Researcher: The target is thioredoxin from Campylobacterota: MSLEELQTKIATSEGVLLYFWGDNCNVCEALRPKIKEAFDSYFPKIEQIYLNAKENMEISAHYSVFSIPTMIVFLDGKEFTKASRNISIEQLIAQVDRPYSMMFEEDI

The starting nanobody, numbered sequentially rather than by an antibody scheme, is: QLQLVESGGGLVQAGGSMRLSCAASGSISYYRMGWHRQAPGKQRELVAAIVFGVTDYDDSVKGRFTISRDNTKNTVYLQMNSLKVEDTAVYYCARRELGSMRYDYWGQGTQVTVSS

The predicted pose of the binder on its target:
Amino acid sequence: MSLEELQTKIATSEGVLLYFWGDNCNVCEALRPKIKEAFDSYFPKIEQIYLNAKENMEISAHYSVFSIPTMIVFLDGKEFTKASRNISIEQLIAQVDRPYSMMFEEDI
Amino acid sequence: QLQLVESGGGLVQAGGSMRLSCAASGSISYYRMGWHRQAPGKQRELVAAIVFGVTDYDDSVKGRFTISRDNTKNTVYLQMNSLKVEDTAVYYCARRELGSMRYDYWGQGTQVTVSS
């Protein structure tokens, strides 16, 4: 995926998670399935894109990815939050849940 | 079937305080829990919500209302201070299911009436 293709997808999607990983990254391998499970469960409307940072150096540079793992959440085409290996998954869910709810929560 | 039961409502003078409780028949710890209210002739509106200790408030109640929870008692609270006549409504406790776009379980509501 090119940078232009990714930028178009972010601009036209209501929600995108970018997850940057790399080879020989034990933290990336341990965290990735937990992030996937959390976003599958809590935020099914957010599209998840997993990118090898070295294989996507133009993208990594554009989004200022200086360490792995790095996660970036975009809502309505705009960067909402950026997180690293030390993130509490519960805190990330709680941060994203409010704007996600505002965007997608139906009236009853 | 999950049940939510509100209590603590009643009559209070403007400027007063009141604490609402919501007892759940099951776990609340992983869910977004919300207090909503419906004033006469108005649509139901979210007042406050909590998920993993992170809170969210409608602008009209910020600084006056505090949502909290006790996961060991499966209970959600709404502390209401500096009450105004405009806060008069039926207050509902609700739980949003994971991945849901709406609150799926609702209590029966408790009346809060603020007199001048």
């Amino acid at each position: 995926m090119s940078l232009e293709e990714l930028q178009t997808k972010i601009a036209t999607s209501e929600g995108v998670l970018l997850y940057f990983w790399g080879d020989n990254c034990n933290v990336c391998e341990a965290l990735r399935p937990k992030i996937k499970e959390a976003f599958d469960s809590y935020f099914p409307k957010i599209e998840q894109i997993y990118l090898n940072a070295k294989e996507n150096m133009e993208i990594s540079a554009h989004y200022s990815v200086f360490s792995i793992p790095t996660m970036i959440v975009f809502l309505d085409g705009k960067e909402f939050t950026k997180a690293s290996r030390n993130i509490s998954i519960e805190q990330l869910i709680a941060q994203v849940d409010r704007p996600y709810s505002m965007m997608f929560e139906e009236d009853i | 079937q999950l049940q939510l039961v509100e209590s603590g409502g009643g009559l209070v003078q403007a400027g007063g305080s009141m604490r609402l409780s919501c007892a759940a028949s099951g776990s609340i710890s992983y869910y977004r829990m919300g207090w909503h209210r419906q004033a006469p002739g108005k649509q139901r509106e979210l007042v406050a919500a909590i998920v993993f200790g992170v809170t969210d408030y409608d602008d009209s109640v910020k600084g006056r209302f505090t949502i909290s929870r006790d996961n060991t008692k499966n209970t959600v609270y709404l502390q209401m201070n500096s009450l105004k006549v405009e806060d008069t409504a039926v207050y509902y406790c609700a739980r949003r299911e994971l991945g849901s776009m709406r609150y799926d379980y609702w209590g029966q509501g408790t009346q809060v009436t603020v007199s001048s």

Modeller: Every structure here, and every verdict on whether a swap strengthens, weakens or preserves binding, comes from computation rather than measurement.

Researcher: What does phenylalanine 52 to methionine do? In the binder's CDR2, that ring rests against the target's Tyr42, Glu90 and Ile93.

Modeller: The mutant is predicted to bind worse, so the starting sequence remains the working design. No reliable binding arrangement emerges. A flexible methionine probably covers this helical patch less well than a broad, flat ring.

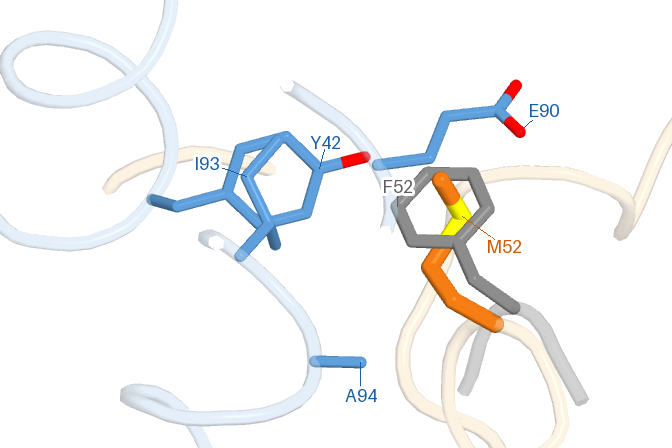
Phenylalanine 52 to methionine near target Tyr42, Glu90 and Ile93, with the old side chain gray, the new one orange and target residues blue. The close-ups each come from a single predicted structure, whose polar contacts are dashed; the text follows the consensus of the predictions, so the two can differ.

Researcher: Take tyrosine 30 to methionine, arginine 32 to histidine and phenylalanine 52 to histidine together. In CDR1, Tyr30 makes a backbone hydrogen bond to target Tyr42, and Arg32 forms a salt bridge with target Asp97.

Modeller: That combination is expected to be a weaker binder, and its placement is uncertain. Histidine is mostly neutral and fairly polar, so it may replace neither arginine's charge nor phenylalanine's oily surface. The three effects cannot be separated.

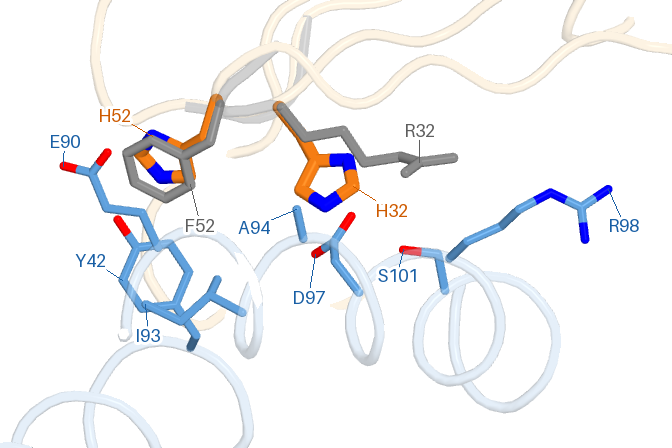
Phenylalanine 52 to histidine and arginine 32 to histidine, overlaid on the earlier pose near target Tyr42, Ile93 and Asp97.

Researcher: And aspartate 56 to serine? This CDR2 aspartate lies against target Arg98 in a salt bridge.

Modeller: The swap is predicted to be harmful. The model settles on no clear complex, plausibly because a short, neutral serine cannot pair with the arginine's positive charge as a carboxylate does.

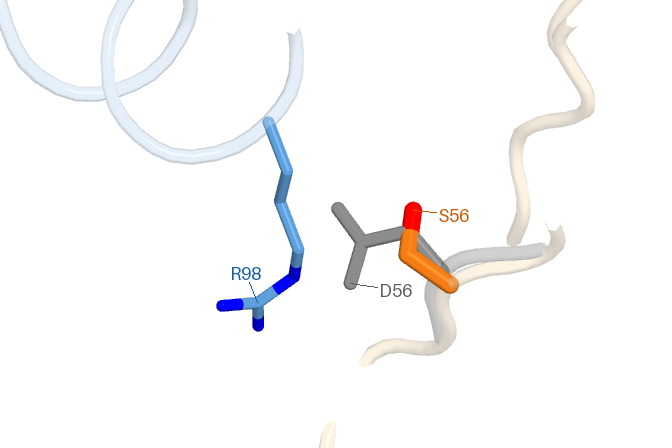
Aspartate 56 to serine, overlaid on the earlier pose beside target Arg98.

Researcher: What about valine 54 to serine, where CDR2 touches target Ala94?

Modeller: This mutant is predicted to bind better and becomes the working design. Ser54 still touches Ala94. Further off, binder Met101 gains contact with target Pro44, and binder Tyr103 gains a hydrogen bond to target Glu105. The smaller side chain may let the nanobody settle more favorably against the helix.

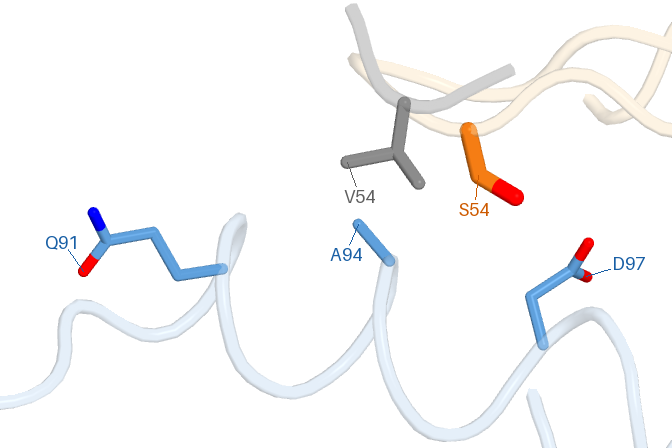
Valine 54 to serine beside target Gln91, Ala94 and Asp97.

Researcher: How does methionine 101 to tyrosine fare? This CDR3 residue sits among the target's Pro44, Lys45, Tyr100 and Glu106, bonding backbone to backbone with Glu106.

Modeller: It is far less likely to bind, by the model, and has no dependable pose. A bulky, rigid ring may not fit where methionine can bend.

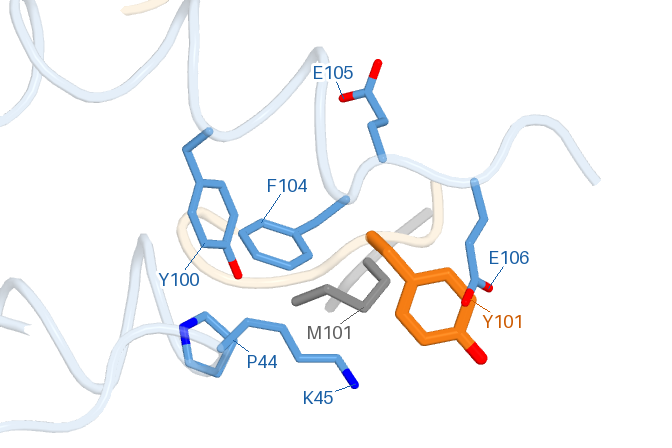
Methionine 101 to tyrosine, overlaid on the earlier pose among target Pro44, Lys45, Tyr100 and Glu106.

Researcher: What of tyrosine 30 to lysine, at the binder's backbone hydrogen bond to target Tyr42?

Modeller: Predicted binding is much worse, and the nanobody cannot be placed with confidence. The contacts do not explain this, since lysine can offer the same backbone bond.

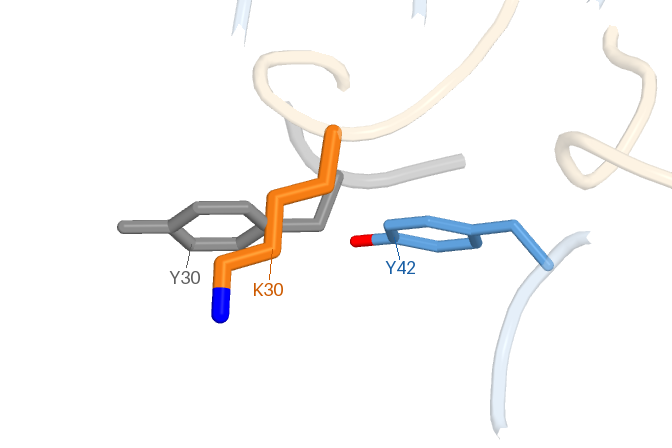
Tyrosine 30 to lysine beside target Tyr42.

Researcher: Consider tyrosine 30 to isoleucine, arginine 32 to threonine and methionine 101 to proline. In the working design, Arg32 pairs with both Asp97 and Glu105 of the target, while the other two make their backbone bonds.

Modeller: This is expected to be a far weaker binder, with no trustworthy structure. Threonine has no charge for the two acids, and proline restricts the backbone and lacks its amide hydrogen. Either could matter, though no swap is isolated here.

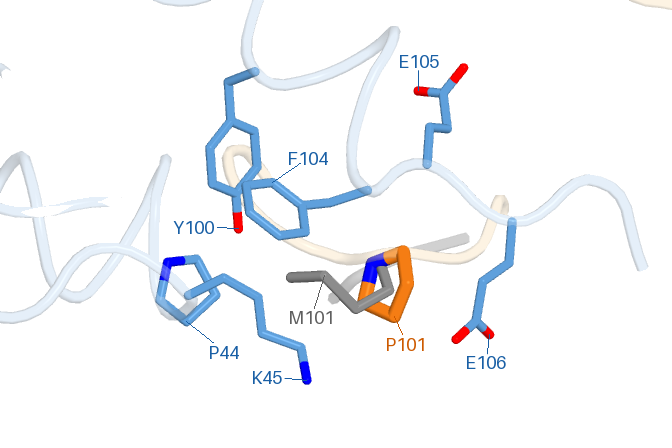
Methionine 101 to proline, overlaid on the earlier pose near target Pro44, Tyr100 and Glu106.

Researcher: What about glycine 53 to alanine, glycine 99 to lysine and methionine 101 to threonine? Binder Gly53 only grazes target Ala94, while in CDR3, Gly99 and Met101 bond to the backbones of target Ser41 and Glu106.

Modeller: Together they are predicted to be very harmful, leaving the pose unresolved. Glycine permits backbone shapes that other residues resist, so lysine might distort CDR3, but the other swaps may share the blame.

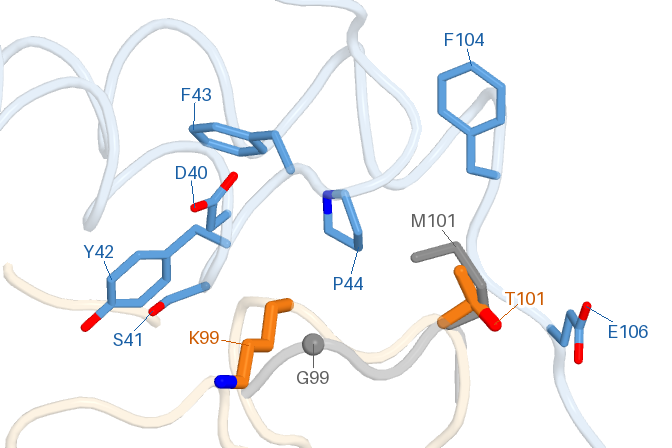
Methionine 101 to threonine and glycine 99 to lysine, overlaid on the earlier pose near target Ser41, Pro44 and Glu106.

Researcher: Suppose aspartate 56 to serine comes with methionine 101 to glycine and arginine 102 to lysine. Binder Asp56 pairs with target Arg98, and both CDR3 residues lean on target Glu106.

Modeller: The model makes this mutant much less likely to bind and finds no convincing fit. Lysine keeps the positive charge, so the lost salt bridge and methionine packing seem the likelier causes.

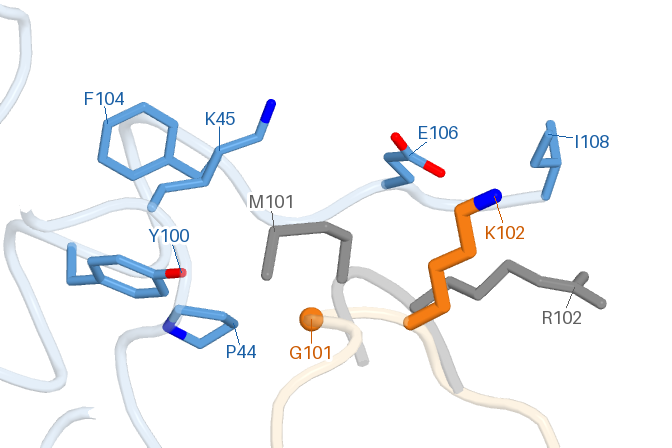
Methionine 101 to glycine and arginine 102 to lysine, overlaid on the earlier pose near target Tyr100, Glu106 and Ile108.

Researcher: And serine 54 to isoleucine, next to target Ala94, with methionine 101 to glycine and arginine 102 to glutamate, next to target Glu106?

Modeller: A far weaker binder is expected, and its contacts are uncertain. Glutamate could be repelled by the target's acidic tail, glycine gives up packing, and isoleucine adds bulk where serine is favored over valine. Any of these may contribute.

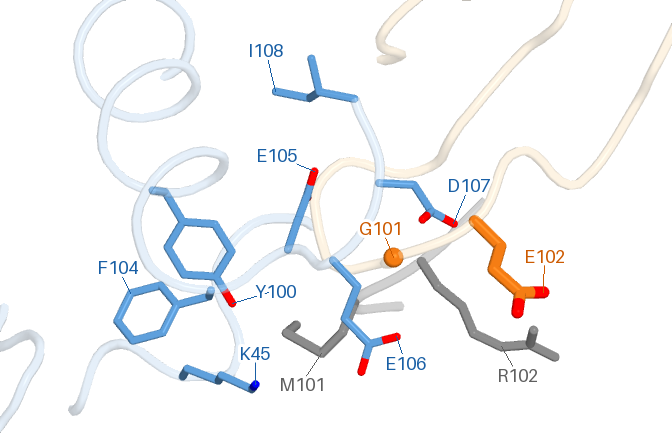
Methionine 101 to glycine and arginine 102 to glutamate near target Glu105, Glu106 and Asp107.

Researcher: What does methionine 101 to proline do alone, given methionine's packing and its backbone bond to target Glu106?

Modeller: It is predicted to bind worse. Proline touches target Glu105 instead, and the nanobody shifts. Binder Tyr30 loses its bond to target Tyr42, while binder Arg32 leaves target Glu105 and nears the like-charged Arg98. Binder Val51 moves from target Asp97 to Ala94, and binder Leu98 now meets Asp97. Losing one backbone anchor seems to disturb all three loops.

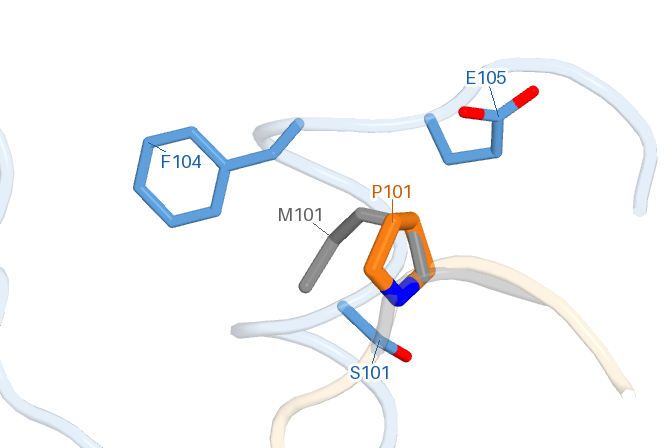
Methionine 101 to proline near target Ser101, Phe104 and Glu105, with the old binder overlaid on the new pose.

Researcher: How about tyrosine 103 to lysine? This CDR3 tyrosine lies against target Glu105 and hydrogen bonds to it.

Modeller: The prediction is that it is very harmful, with no well-defined complex. Lysine could attract the glutamate, but opposite charge apparently does not replace the ring's shape and well-placed hydroxyl.

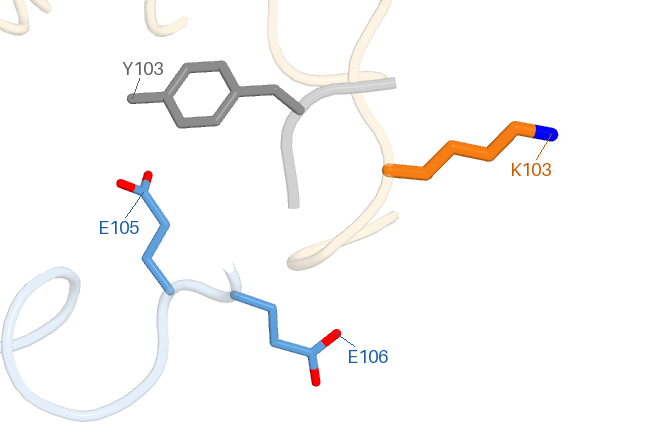
Tyrosine 103 to lysine, overlaid on the earlier pose beside target Glu105 and Glu106.

Researcher: What happens with tyrosine 30 to leucine, at CDR1's backbone bond to target Tyr42?

Modeller: This one is expected to be a stronger binder, so Leu30 joins Ser54 in the working design. The backbone bond persists and evidently needs no aromatic side chain, but the contacts offer no reason for the gain.

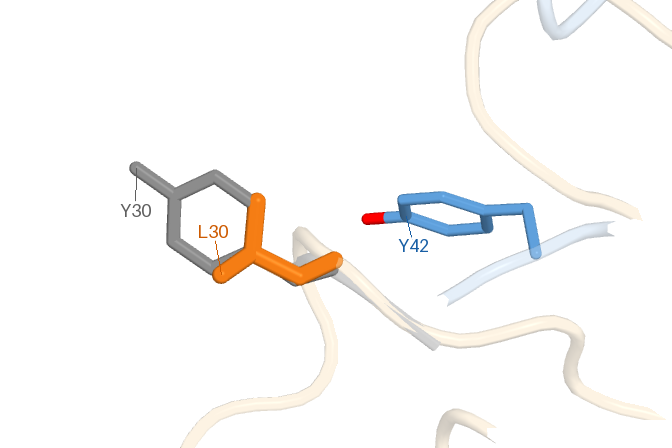
Tyrosine 30 to leucine beside target Tyr42.

Researcher: And phenylalanine 52 to histidine by itself? The binder's ring still lies on target Tyr42, Glu90 and Ile93.

Modeller: The mutant is predicted to bind far worse and has no reliable placement. Histidine is aromatic but smaller and more polar, which suggests that this patch needs hydrophobic surface as well as a flat shape.

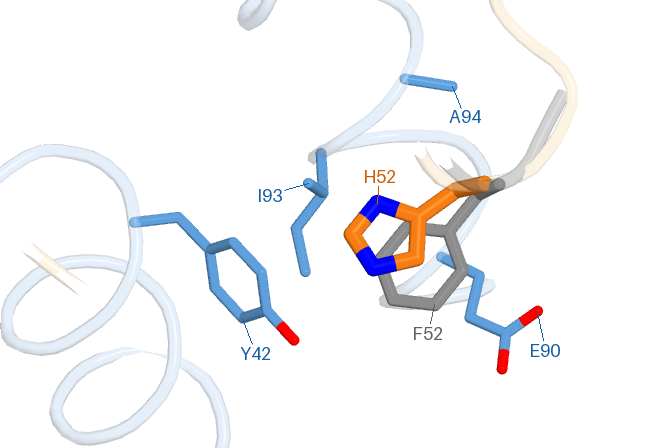
Phenylalanine 52 to histidine, overlaid on the earlier pose near target Tyr42, Glu90 and Ile93.

Researcher: Take leucine 30 to lysine, valine 51 to isoleucine and methionine 101 to asparagine. Binder Leu30 bonds to target Tyr42, Val51 in CDR2 touches target Asp97, and Met101 now rests on target Lys45 and Glu106, keeping its backbone bond.

Modeller: By the model, this mutant is far more likely to bind, and it becomes the working design. Lys30 keeps the backbone bond, and Ile51 reaches target Tyr42 as well as Asp97. Asn101 retains the backbone bond to Glu106, nestles against target Tyr100, Phe104 and Glu106, and adds a hydrogen bond to Tyr100. The extra packing and polar bond may explain the gain, though no single swap can take credit. Lysine at binder position 30 is predicted to be very harmful as a lone replacement for tyrosine, so its effect may depend on the other swaps.

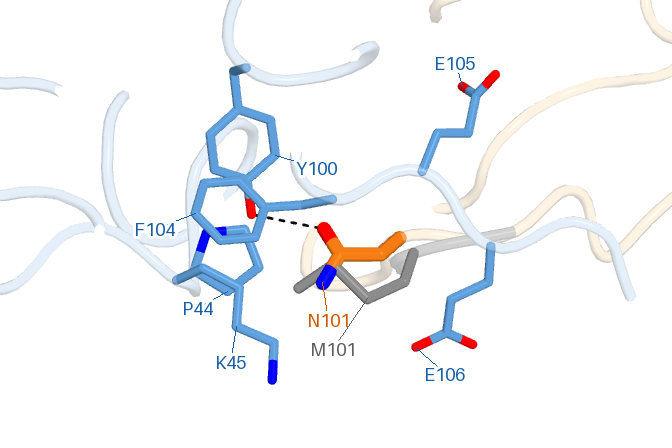
Methionine 101 to asparagine among target Tyr100, Phe104 and Glu106.

Researcher: What does arginine 96 to tyrosine do? This CDR3 arginine forms salt bridges with target Asp97 and Glu105 and a hydrogen bond to target Ser101.

Modeller: It is expected to give a much weaker binder, with no clear docking position. The probable cause is the loss of a positive charge that links two acids.

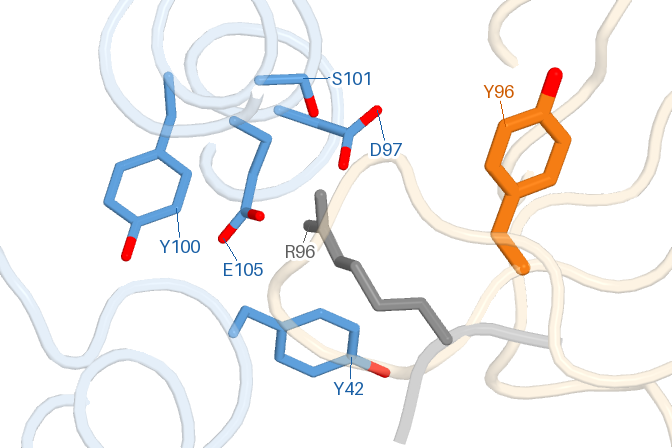
Arginine 96 to tyrosine near target Asp97, Ser101 and Glu105.

Researcher: Consider lysine 30 to glutamine, phenylalanine 52 to tyrosine and glycine 99 to threonine. Binder Lys30 and Gly99 make backbone bonds to target Tyr42 and Ser41, and Phe52 covers the patch around target Ile93.

Modeller: The set is predicted to be very harmful, and the pose is in doubt. The added hydroxyl may suit that patch poorly, or branched threonine may strain CDR3, but their effects are entangled with the glutamine's.

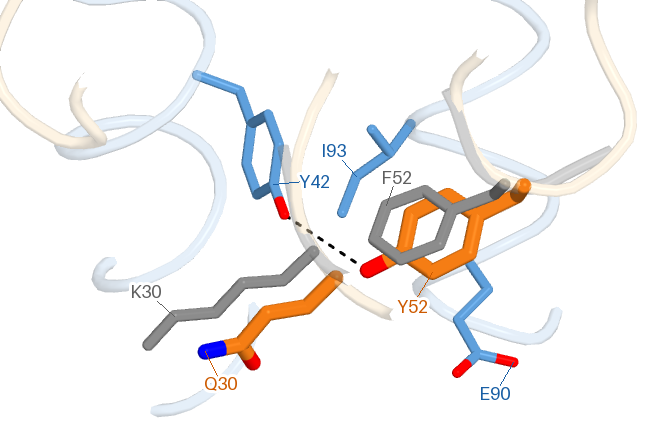
Phenylalanine 52 to tyrosine and lysine 30 to glutamine near target Tyr42, Glu90 and Ile93.

Researcher: And arginine 96 to glycine, at the binder's link to target Asp97, Ser101 and Glu105?

Modeller: It is predicted to bind much worse. Glycine makes no consistent contact with the target, and the nanobody sits differently. Since both a large and a tiny neutral residue fare badly, arginine's charge and reach are probably what count.

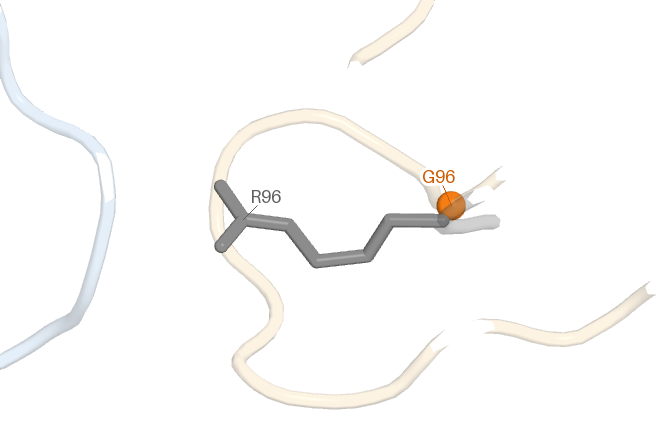
Arginine 96 to glycine, with the old binder overlaid on the new pose and no target residues drawn.

Researcher: Which design comes out best overall?

Modeller: The one carrying tyrosine 30 to lysine, valine 51 to isoleucine, valine 54 to serine and methionine 101 to asparagine. It is expected to be a far stronger binder than the start, and its interface is modelled with confidence.

Its sequence is: QLQLVESGGGLVQAGGSMRLSCAASGSISKYRMGWHRQAPGKQRELVAAIIFGSTDYDDSVKGRFTISRDNTKNTVYLQMNSLKVEDTAVYYCARRELGSNRYDYWGQGTQVTVSS

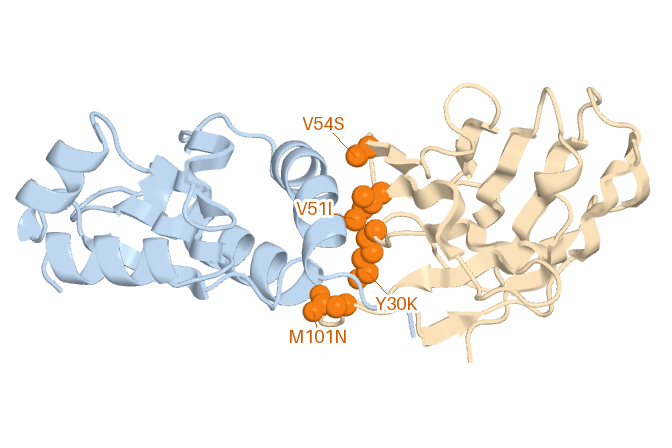
The whole final complex, with the target pale blue, the binder pale orange and side chains that differ from the start as orange spheres.

Researcher: What does this target want from a binder?

Modeller: The predictions favor matched charges beside a hydrophobic patch. Binder Arg32 and Arg96 meet target Asp97 and Glu105, and binder Asp56 meets target Arg98. The patch around target Tyr42 and Ile93 takes a nonpolar ring, Phe52, with Ile51 alongside and a small Ser54 facing target Ala94.

Along the target's tail, they favor hydrogen bonds and close packing, from binder Asn101 to target Tyr100 and Glu106 and from binder Tyr103 to target Glu105, with binder Arg102 pairing with Glu106. Binder positions 30 and 99 supply backbone bonds. The preferred side chain at 30 seems to depend on context, and glycine is the cautious choice at 99, where replacements appear only in combinations.

They argue against neutralizing the binder's Arg96 or Asp56, putting a flexible or polar residue at 52, trading Tyr103 for lysine, or placing tyrosine or proline at 101.